The target was the bleomycin resistance protein from Pseudomonadota, possibly a single domain of it: MPNFIQITPFIHVPDLAAALEFFGDLLGFTVPYRQPGYAYIEREGCGIRLMQSDGDQGAPPGNRRFAYYIDVRDVDALYRDLKPRLDRLPQDDVFGPVDQPYGQRELLILAPDGNLLAFGQMIRSETDQASK

The starting binder was a 120-residue nanobody: QVKLQQSGGGLVQPGGSLRLSCAASESIIFLVYAGWYRQAPGNQRELVATILGGTRIKYADSVKGRFTISRDNAKNTVYLQMNNLEPGDTAVYYCNLEPYQSGADIQEYWGQGTQVTVSS

Predicted complex (target, then binder):
């Protein structure tokens, strides 16, 4: 029986209530657990831990070199479902879906901590004869 | 490899205006962050302005209300509009871009520097 279950990232957000609206209302995450300053959110078996940032340090804008990469089966279906809600975000906070030269079709969304959420789908090769 | 080209500096009298530009030499997948920094002789490089995503902008206190950072993603270009320039704004100004370039390590890119001189 494997001992590792999963990895869940911590995301430090400047405003936990706003982050819960972003992940919950826009991106369809549920909130199985919350307390002051902390929440665990989940969608389709993928979990994230949200922490309210300590504002005393001038809240950094995030790493900018880190993305939370979420592999998805169908990024276009995800985008179609999310698009009415994504249109409420600033235009420059969302990019794609687009085919990348490294074989992924990606939708990129700027998260509340200033890092990217990347939703990536593997592009099928020409030898994937079951596709159509 | 991304290369940045800066333009728009020069000599100006106090109270004058300049607009700095920073253009990438090739397409960027997604520009998440851009910043302007400056360095006067004998000083450390200091932050002037940053823009994260479409609307998350910060300014150094010394330039707030006088400088405006903006971006034009279609041209892969970032701007700094500098108004009411003061002798204390004299410095070499550097642009900094940190684009998303896939799951590969993302490296920061710096412009070559643009001299701004505000004569008293």
């Amino acid at each position: 029986m494997p001992n590792f279950i999963q990895i869940t990232p911590f995301i430090h957000v400047p405003d936990l209530a706003a982050a819960l609206e972003f992940f919950g209302d826009l991106l369809g995450f549920t909130v199985p657990y919350r307390q002051p300053g902390y929440a665990y959110i989940e969608r389709e078996g993928c979990g994230i831990r949200l922490m309210q940032s300590d504002g005393d340090q001038g809240a950094p804008p995030g790493n900018r070199r880190f993305a939370y990469y979420i592999d998805v089966r169908d990024v276009d279906a995800l985008y179609r479902d999310l698009k009415p809600r994504l249109d409420r975000l600033p235009q420059d906070d969302v990019f794609g879906p687009v085919d990348q030269p490294y074989g992924q079709r990606e939708l990129l969304i700027l998260a509340p901590d200033g890092n990217l959420l990347a939703f990536g789908q593997m592009i099928r090769s020409e030898t994937d004869q079951a596709s159509k | 490899q991304v290369k940045l080209q800066q333009s728009g500096g020069g000599l100006v009298q106090p109270g004058g205006s300049l607009r700095l530009s920073c253009a990438a030499s090739e397409s960027i997948i997604f520009l998440v962050y851009a910043g302007w920094y400056r360095q006067a002789p004998g000083n450390q490089r200091e932050l002037v302005a940053t823009i994260l995503g479409g609307t998350r902008i910060k300014y150094a206190d010394s330039v707030k209300g006088r400088f405006t950072i903006s971006r034009d993603n279609a041209k892969n270009t970032v701007y700094l509009q500098m108004n009411n320039l003061e002798p204390g704004d004299t410095a070499v100004y550097y642009c900094n871009l940190e684009p998303y370039q896939s799951g590969a390590d993302i490296q920061e890119y710096w412009g070559q520097g643009t001299q701004v001189t505000v004569s008293s």

All structures and binding outcomes here were computational estimates, and none was measured. Numbering runs sequentially along each chain and follows no antibody scheme.

In the starting model, CDR1 laid Ile29 and Phe30 on a patch around the target's Phe95, while Tyr33 leaned on the target's Arg64. In CDR2, Leu52 rested on the target's Pro61 and Leu110, and Gly54 and Arg56 made polar contacts with its Asp93. Framework Asn73 hydrogen-bonded to the target's Asp92. CDR3 set Tyr100 against the target's strands, while Glu98 and Glu108 formed salt bridges with the target's Arg64 and Arg65, respectively.

Each step made one substitution in the best design so far, the incumbent.

## Step 1: G53I

The predicted consequence of G53I was greatly weakened binding. Gly53 in CDR2 had only grazed the target's Asp92, Asp93 and Leu110, and the variant could not be placed with confidence. A branched side chain may have lacked room there, or the loop may have needed glycine's backbone freedom.

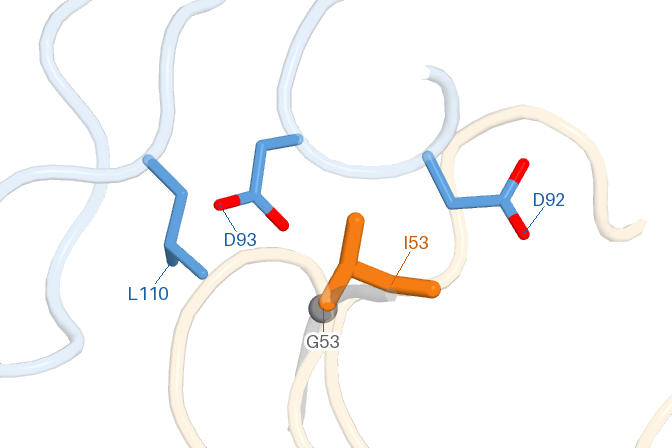
G53I laid onto the earlier pose near the target's Asp92, Asp93 and Leu110, with the old side chain gray, the new one orange and target residues blue. Throughout, dashed lines are the polar contacts of just the one model drawn; the text follows the consensus of the predictions, so the two can differ.

## Step 2: I106L

The best guess from modelling was that I106L left binding about unchanged, so the incumbent stayed. In CDR3, leucine kept isoleucine's contact with the target's Arg65 and added Phe66, while the binder's Ser102 left the target's Tyr102. Either aliphatic shape seemed to suit this loop.

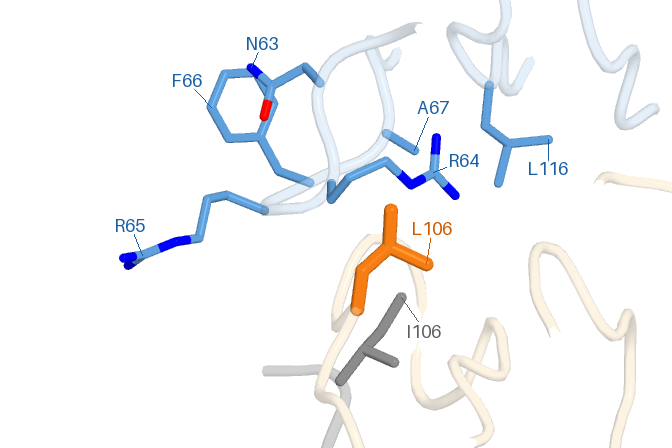
I106L beside the target's Arg65, Phe66 and Leu116.

## Step 3: R56P

R56P drew a computed verdict of neutral and was not kept. Arg56 in CDR2 had paired with the target's Asp93, rested on Leu110 and hydrogen-bonded to the backbone of Ala111 and Pro112. Proline made no lasting contact, though the binder's Tyr33 and Leu52 gained the target's Pro61 and Gly114, respectively. Either these compensated, or the arginine's exposed polar bonds had been worth little.

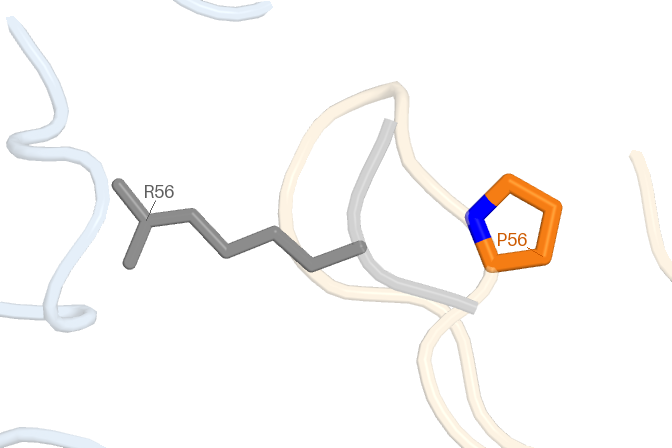
R56P with the old binder laid onto the new pose and no target residue close enough to draw.

## Step 4: F30E

With F30E included, the binder was expected to track the incumbent closely, and it did not replace it. Phe30 in CDR1 had covered the target's Asp92, Asp93, Phe95, Leu108 and Leu116. Glutamate held on to Phe95 and Leu108 and hydrogen-bonded to Gln100, perhaps offsetting the lost ring. The binder's Ile29 left the target's Gln100, and Arg56 lost its salt bridge.

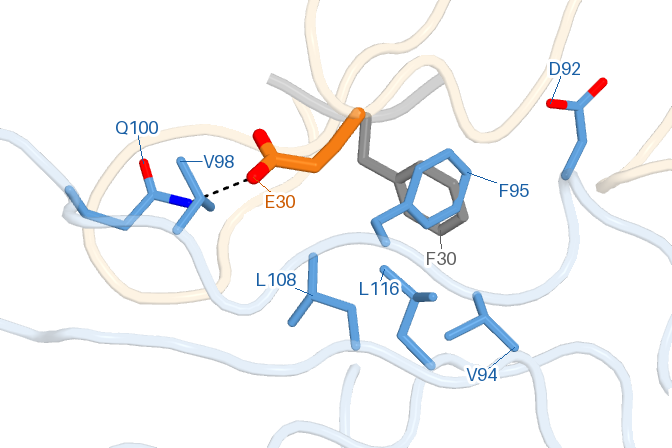
F30E among the target's Phe95, Gln100, Leu108 and Leu116.

## Step 5: Y100E

Relative to the incumbent, Y100E was predicted to bind far worse. Tyr100 in CDR3 had lain on the target's Glu106, Leu108 and Leu116 and hydrogen-bonded to Glu106. The variant had no reliable pose. A carboxylate would plausibly be unwelcome between leucines and another acid, and it could not supply the ring's broad surface.

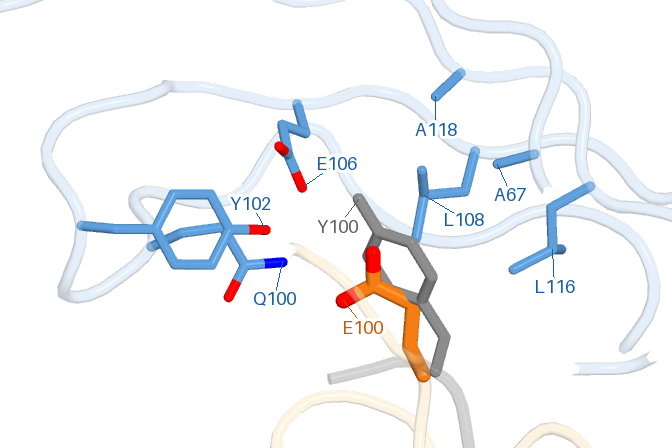
Y100E facing the target's Glu106, Leu108 and Leu116.

## Step 6: D105S

Once the binder acquired D105S, the complex was predicted to be far more stable, and this became the incumbent. Asp105 in CDR3 had made no consistent contact, and serine merely brushed the target's Arg65 and Phe66.

The larger changes lay elsewhere. The binder's Ile29 reached the target's Tyr102, Glu98 gained a salt bridge to Arg65, and Tyr100 reached Ala118, although Phe30 left the target's Asp92. A smaller, uncharged residue may have let CDR3 settle more closely.

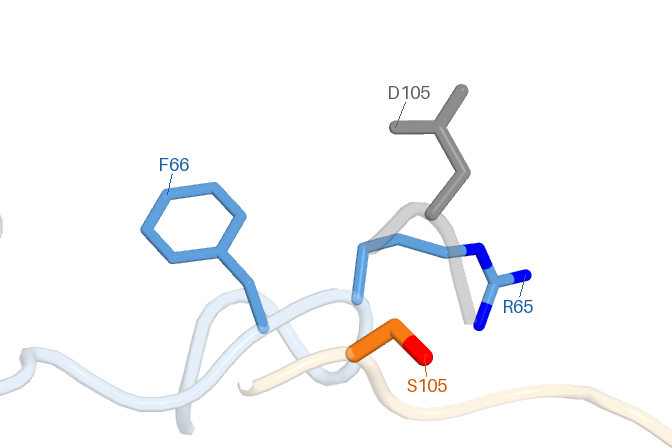
D105S near the target's Arg65 and Phe66, with the old binder laid onto the new pose.

## Step 7: V32I

V32I resulted in weaker predicted binding. Val32 in CDR1 had sat just at the edge of the target's Leu110 and Leu116. Isoleucine pressed on Leu116, but the binder's Ile106 lost that same leucine, and Glu98 and Glu108 lost their salt bridges to the target's Arg65. The extra bulk may have crowded CDR3.

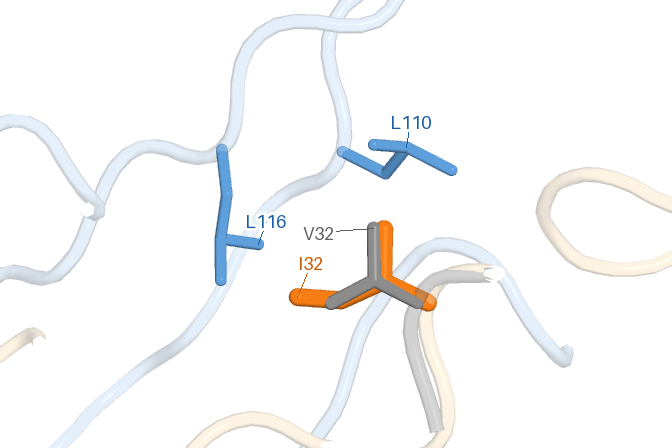
V32I next to the target's Leu110 and Leu116.

## Step 8: I29A

The modelling suggested that I29A weakened binding. Ile29 in CDR1 had spanned the target's Phe95, Gln100 and Tyr102, whereas alanine touched only Phe95. A methyl group was probably too short to cover the patch.

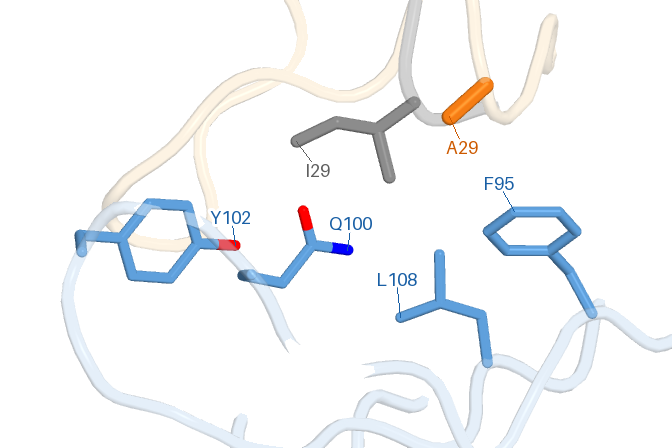
I29A opposite the target's Phe95, Gln100 and Tyr102.

## Step 9: I29P

For I29P, the computed verdict was a loss. Proline also kept only the target's Phe95, its ring apparently too compact to match isoleucine's reach. In CDR3, Glu98 lost the target's Arg65 and Tyr100 lost Ala118.

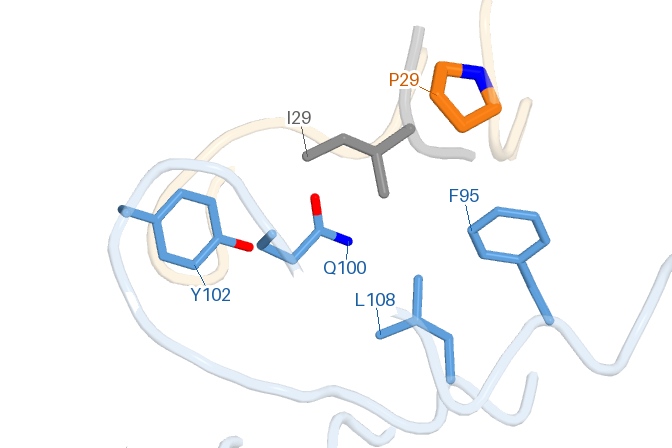
I29P near the target's Phe95, Gln100 and Tyr102.

## Step 10: I29M

Carrying I29M, the binder was expected to underperform the incumbent. Methionine retained the target's Phe95 and Gln100 but missed Tyr102. The binder's salt bridges to Arg65 disappeared, as did Tyr100's contact with the target's Ala118. A long, flexible hydrophobic chain seemed unable to stand in for the branched one.

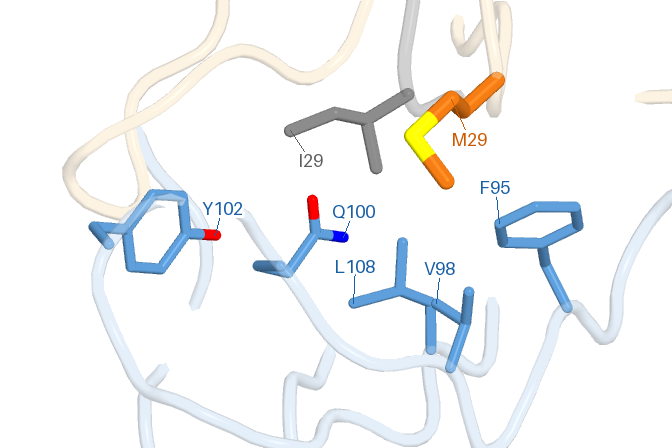
I29M alongside the target's Phe95, Gln100 and Tyr102.

## Step 11: E98L

Against the incumbent, E98L was predicted to bind worse. Glu98 in CDR3 had formed salt bridges with the target's Arg64 and Arg65. Leucine touched Pro60 and Arg64 but could not pair with a charge, and the binder's Glu108 also lost Arg65. Nonpolar contact appeared a poor trade for an acid beside this basic loop.

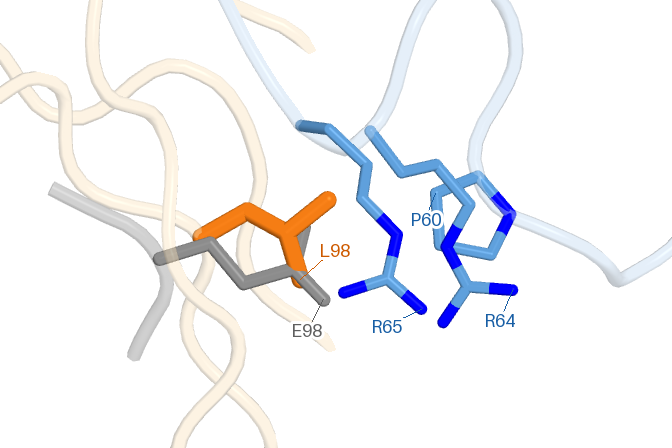
E98L by the target's Pro60, Arg64 and Arg65.

## Step 12: Y33D

Assuming the binder took on Y33D, the modelled complex was far less stable. Tyr33 in CDR1 had rested against the target's Arg64. Aspartate stayed in contact and added a salt bridge, while the binder's Glu98 and Glu108 lost theirs to the target's Arg65. The ring's surface may have mattered more than an ion pair, or another acid near Glu98 may have been repulsive.

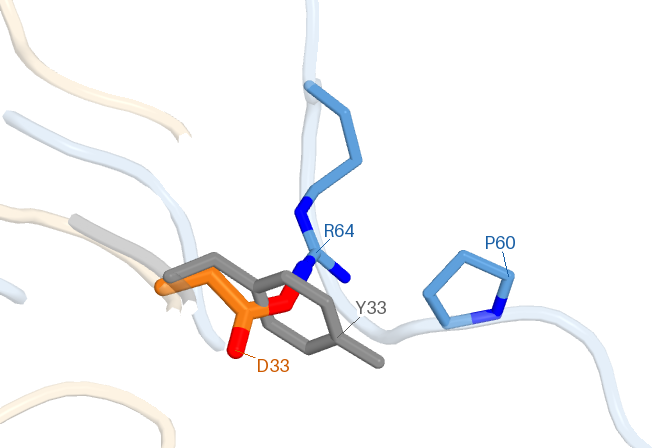
Y33D beside the target's Pro60 and Arg64.

## Step 13: I29H

The computed effect of I29H was weakened binding. Histidine kept the target's Phe95 but gave up Gln100 and Tyr102, and CDR3 lost its salt bridges to the target's Arg65 and its contact with Ala118. The flat, polar ring seemed a poor match for the space isoleucine had filled.

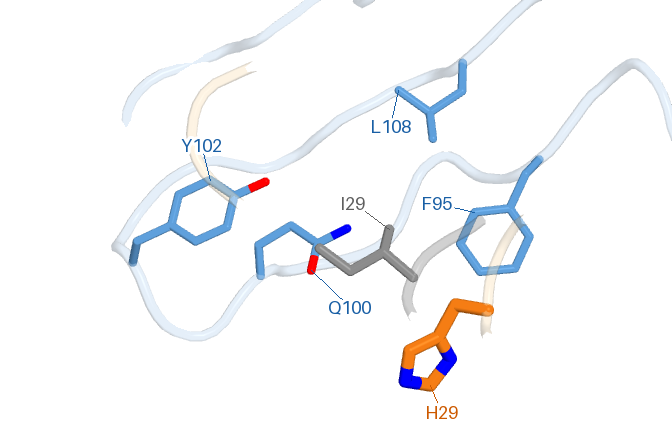
I29H facing the target's Phe95, Gln100 and Tyr102.

## Step 14: P99V

The best estimate was that P99V strengthened binding, and it joined D105S in the incumbent. Neither proline nor valine at this CDR3 position touched the target consistently, and the binder's Glu98 and Glu108 lost their salt bridges to the target's Arg65. The contacts did not explain the gain, though removing proline may have relaxed the loop. The result also cautioned against blaming earlier losses on those salt bridges alone.

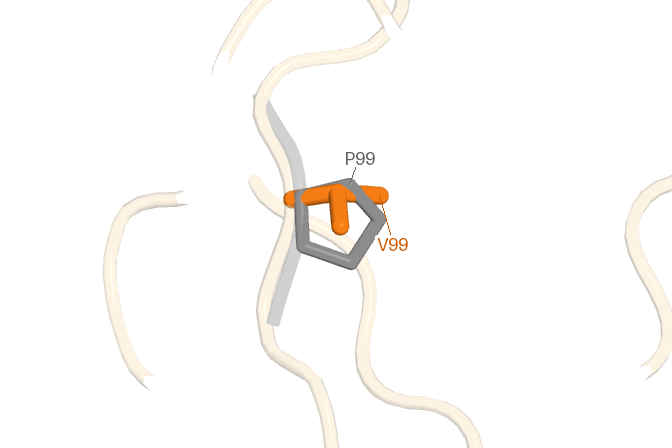
P99V, with no target residue close enough to draw.

## Step 15: Y100M

The computed verdict on Y100M was a large loss. Tyr100 by then covered the target's Ala67, Glu106, Leu108, Leu116 and Ala118, still hydrogen-bonding to Glu106. With methionine, no convincing pose emerged. Taken with Y100E, this suggested a need for the ring, its hydroxyl or both, beyond mere hydrophobicity.

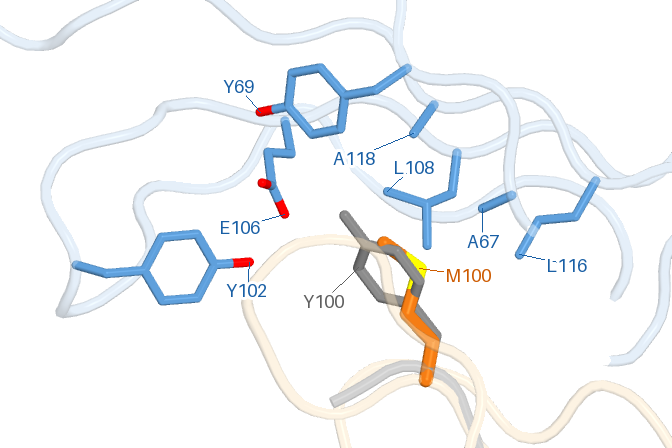
Y100M among the target's Ala67, Glu106, Leu108, Leu116 and Ala118.

## Step 16: I29P

With I29P added, this time alongside Val99, the binder was expected to trail the incumbent. Proline only skimmed the target's Phe95 and missed Gln100 and Tyr102. A new contact between framework Arg71 and the target's Asp92 apparently did not make up the difference.

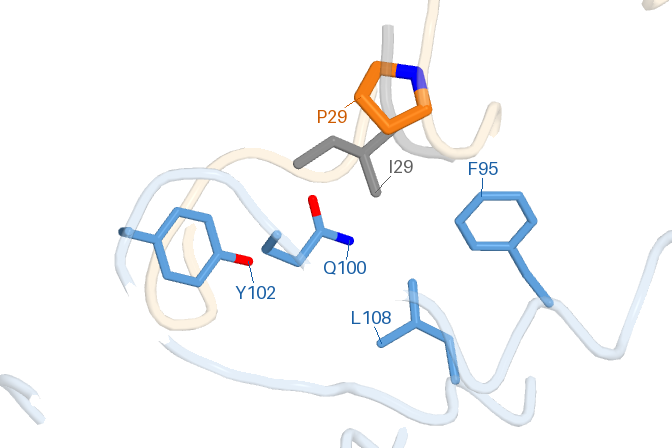
I29P opposite the target's Phe95, Gln100 and Tyr102.

## Step 17: T55I

Relative to the incumbent, T55I was predicted to bind about the same, and it was not kept. Threonine and isoleucine at this CDR2 position both rested on the target's Pro90, so neither the hydroxyl nor extra nonpolar bulk seemed to matter.

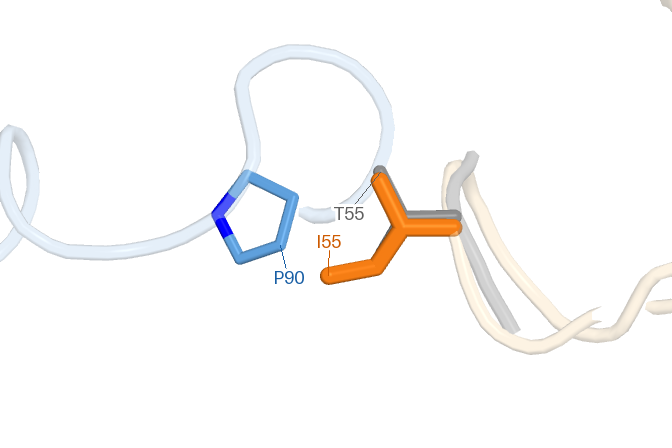
T55I against the target's Pro90.

## The resulting design

The best design overall carried D105S and P99V: QVKLQQSGGGLVQPGGSLRLSCAASESIIFLVYAGWYRQAPGNQRELVATILGGTRIKYADSVKGRFTISRDNAKNTVYLQMNNLEPGDTAVYYCNLEVYQSGASIQEYWGQGTQVTVSS

It was predicted to bind far better than the start, with moderate confidence in the modelled interface. Its Ala104 and Ile106 made backbone hydrogen bonds with the target's Ala67 and Arg65, respectively, which the starting model had lacked.

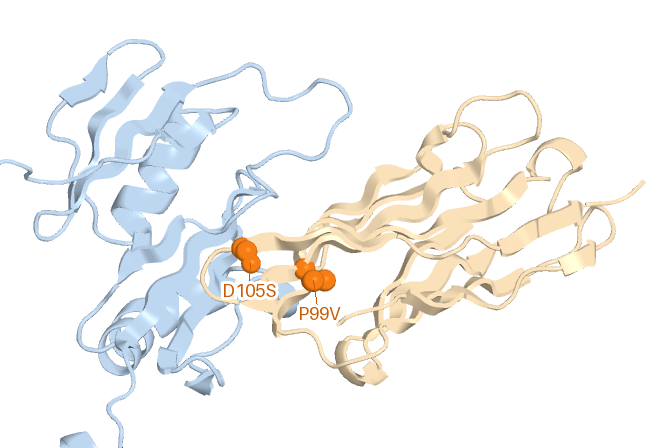
The whole final complex, with the target pale blue, the binder pale orange and side chains that differ from the start as orange spheres.

## What the target wanted

The predictions favored tyrosine at binder position 100, covering the target's strand leucines and hydrogen-bonding to Glu106. They also favored branched, nonpolar Ile29 across the target's Phe95, Gln100 and Tyr102, where every replacement missed Tyr102. The target's Arg64 was best served by aromatic Tyr33 together with acidic Glu98.

Both predicted gains, Ser105 and Val99, came at CDR3 positions with little direct contact, pointing to loop shape as a likely lever. Binder positions 30, 55, 56 and 106 each tolerated the one substitution tried.

The predictions argued against added bulk at Gly53 or Val32, against replacing Tyr100 or Ile29, and against trading away Glu98's charge or Tyr33's ring, even for a new salt bridge.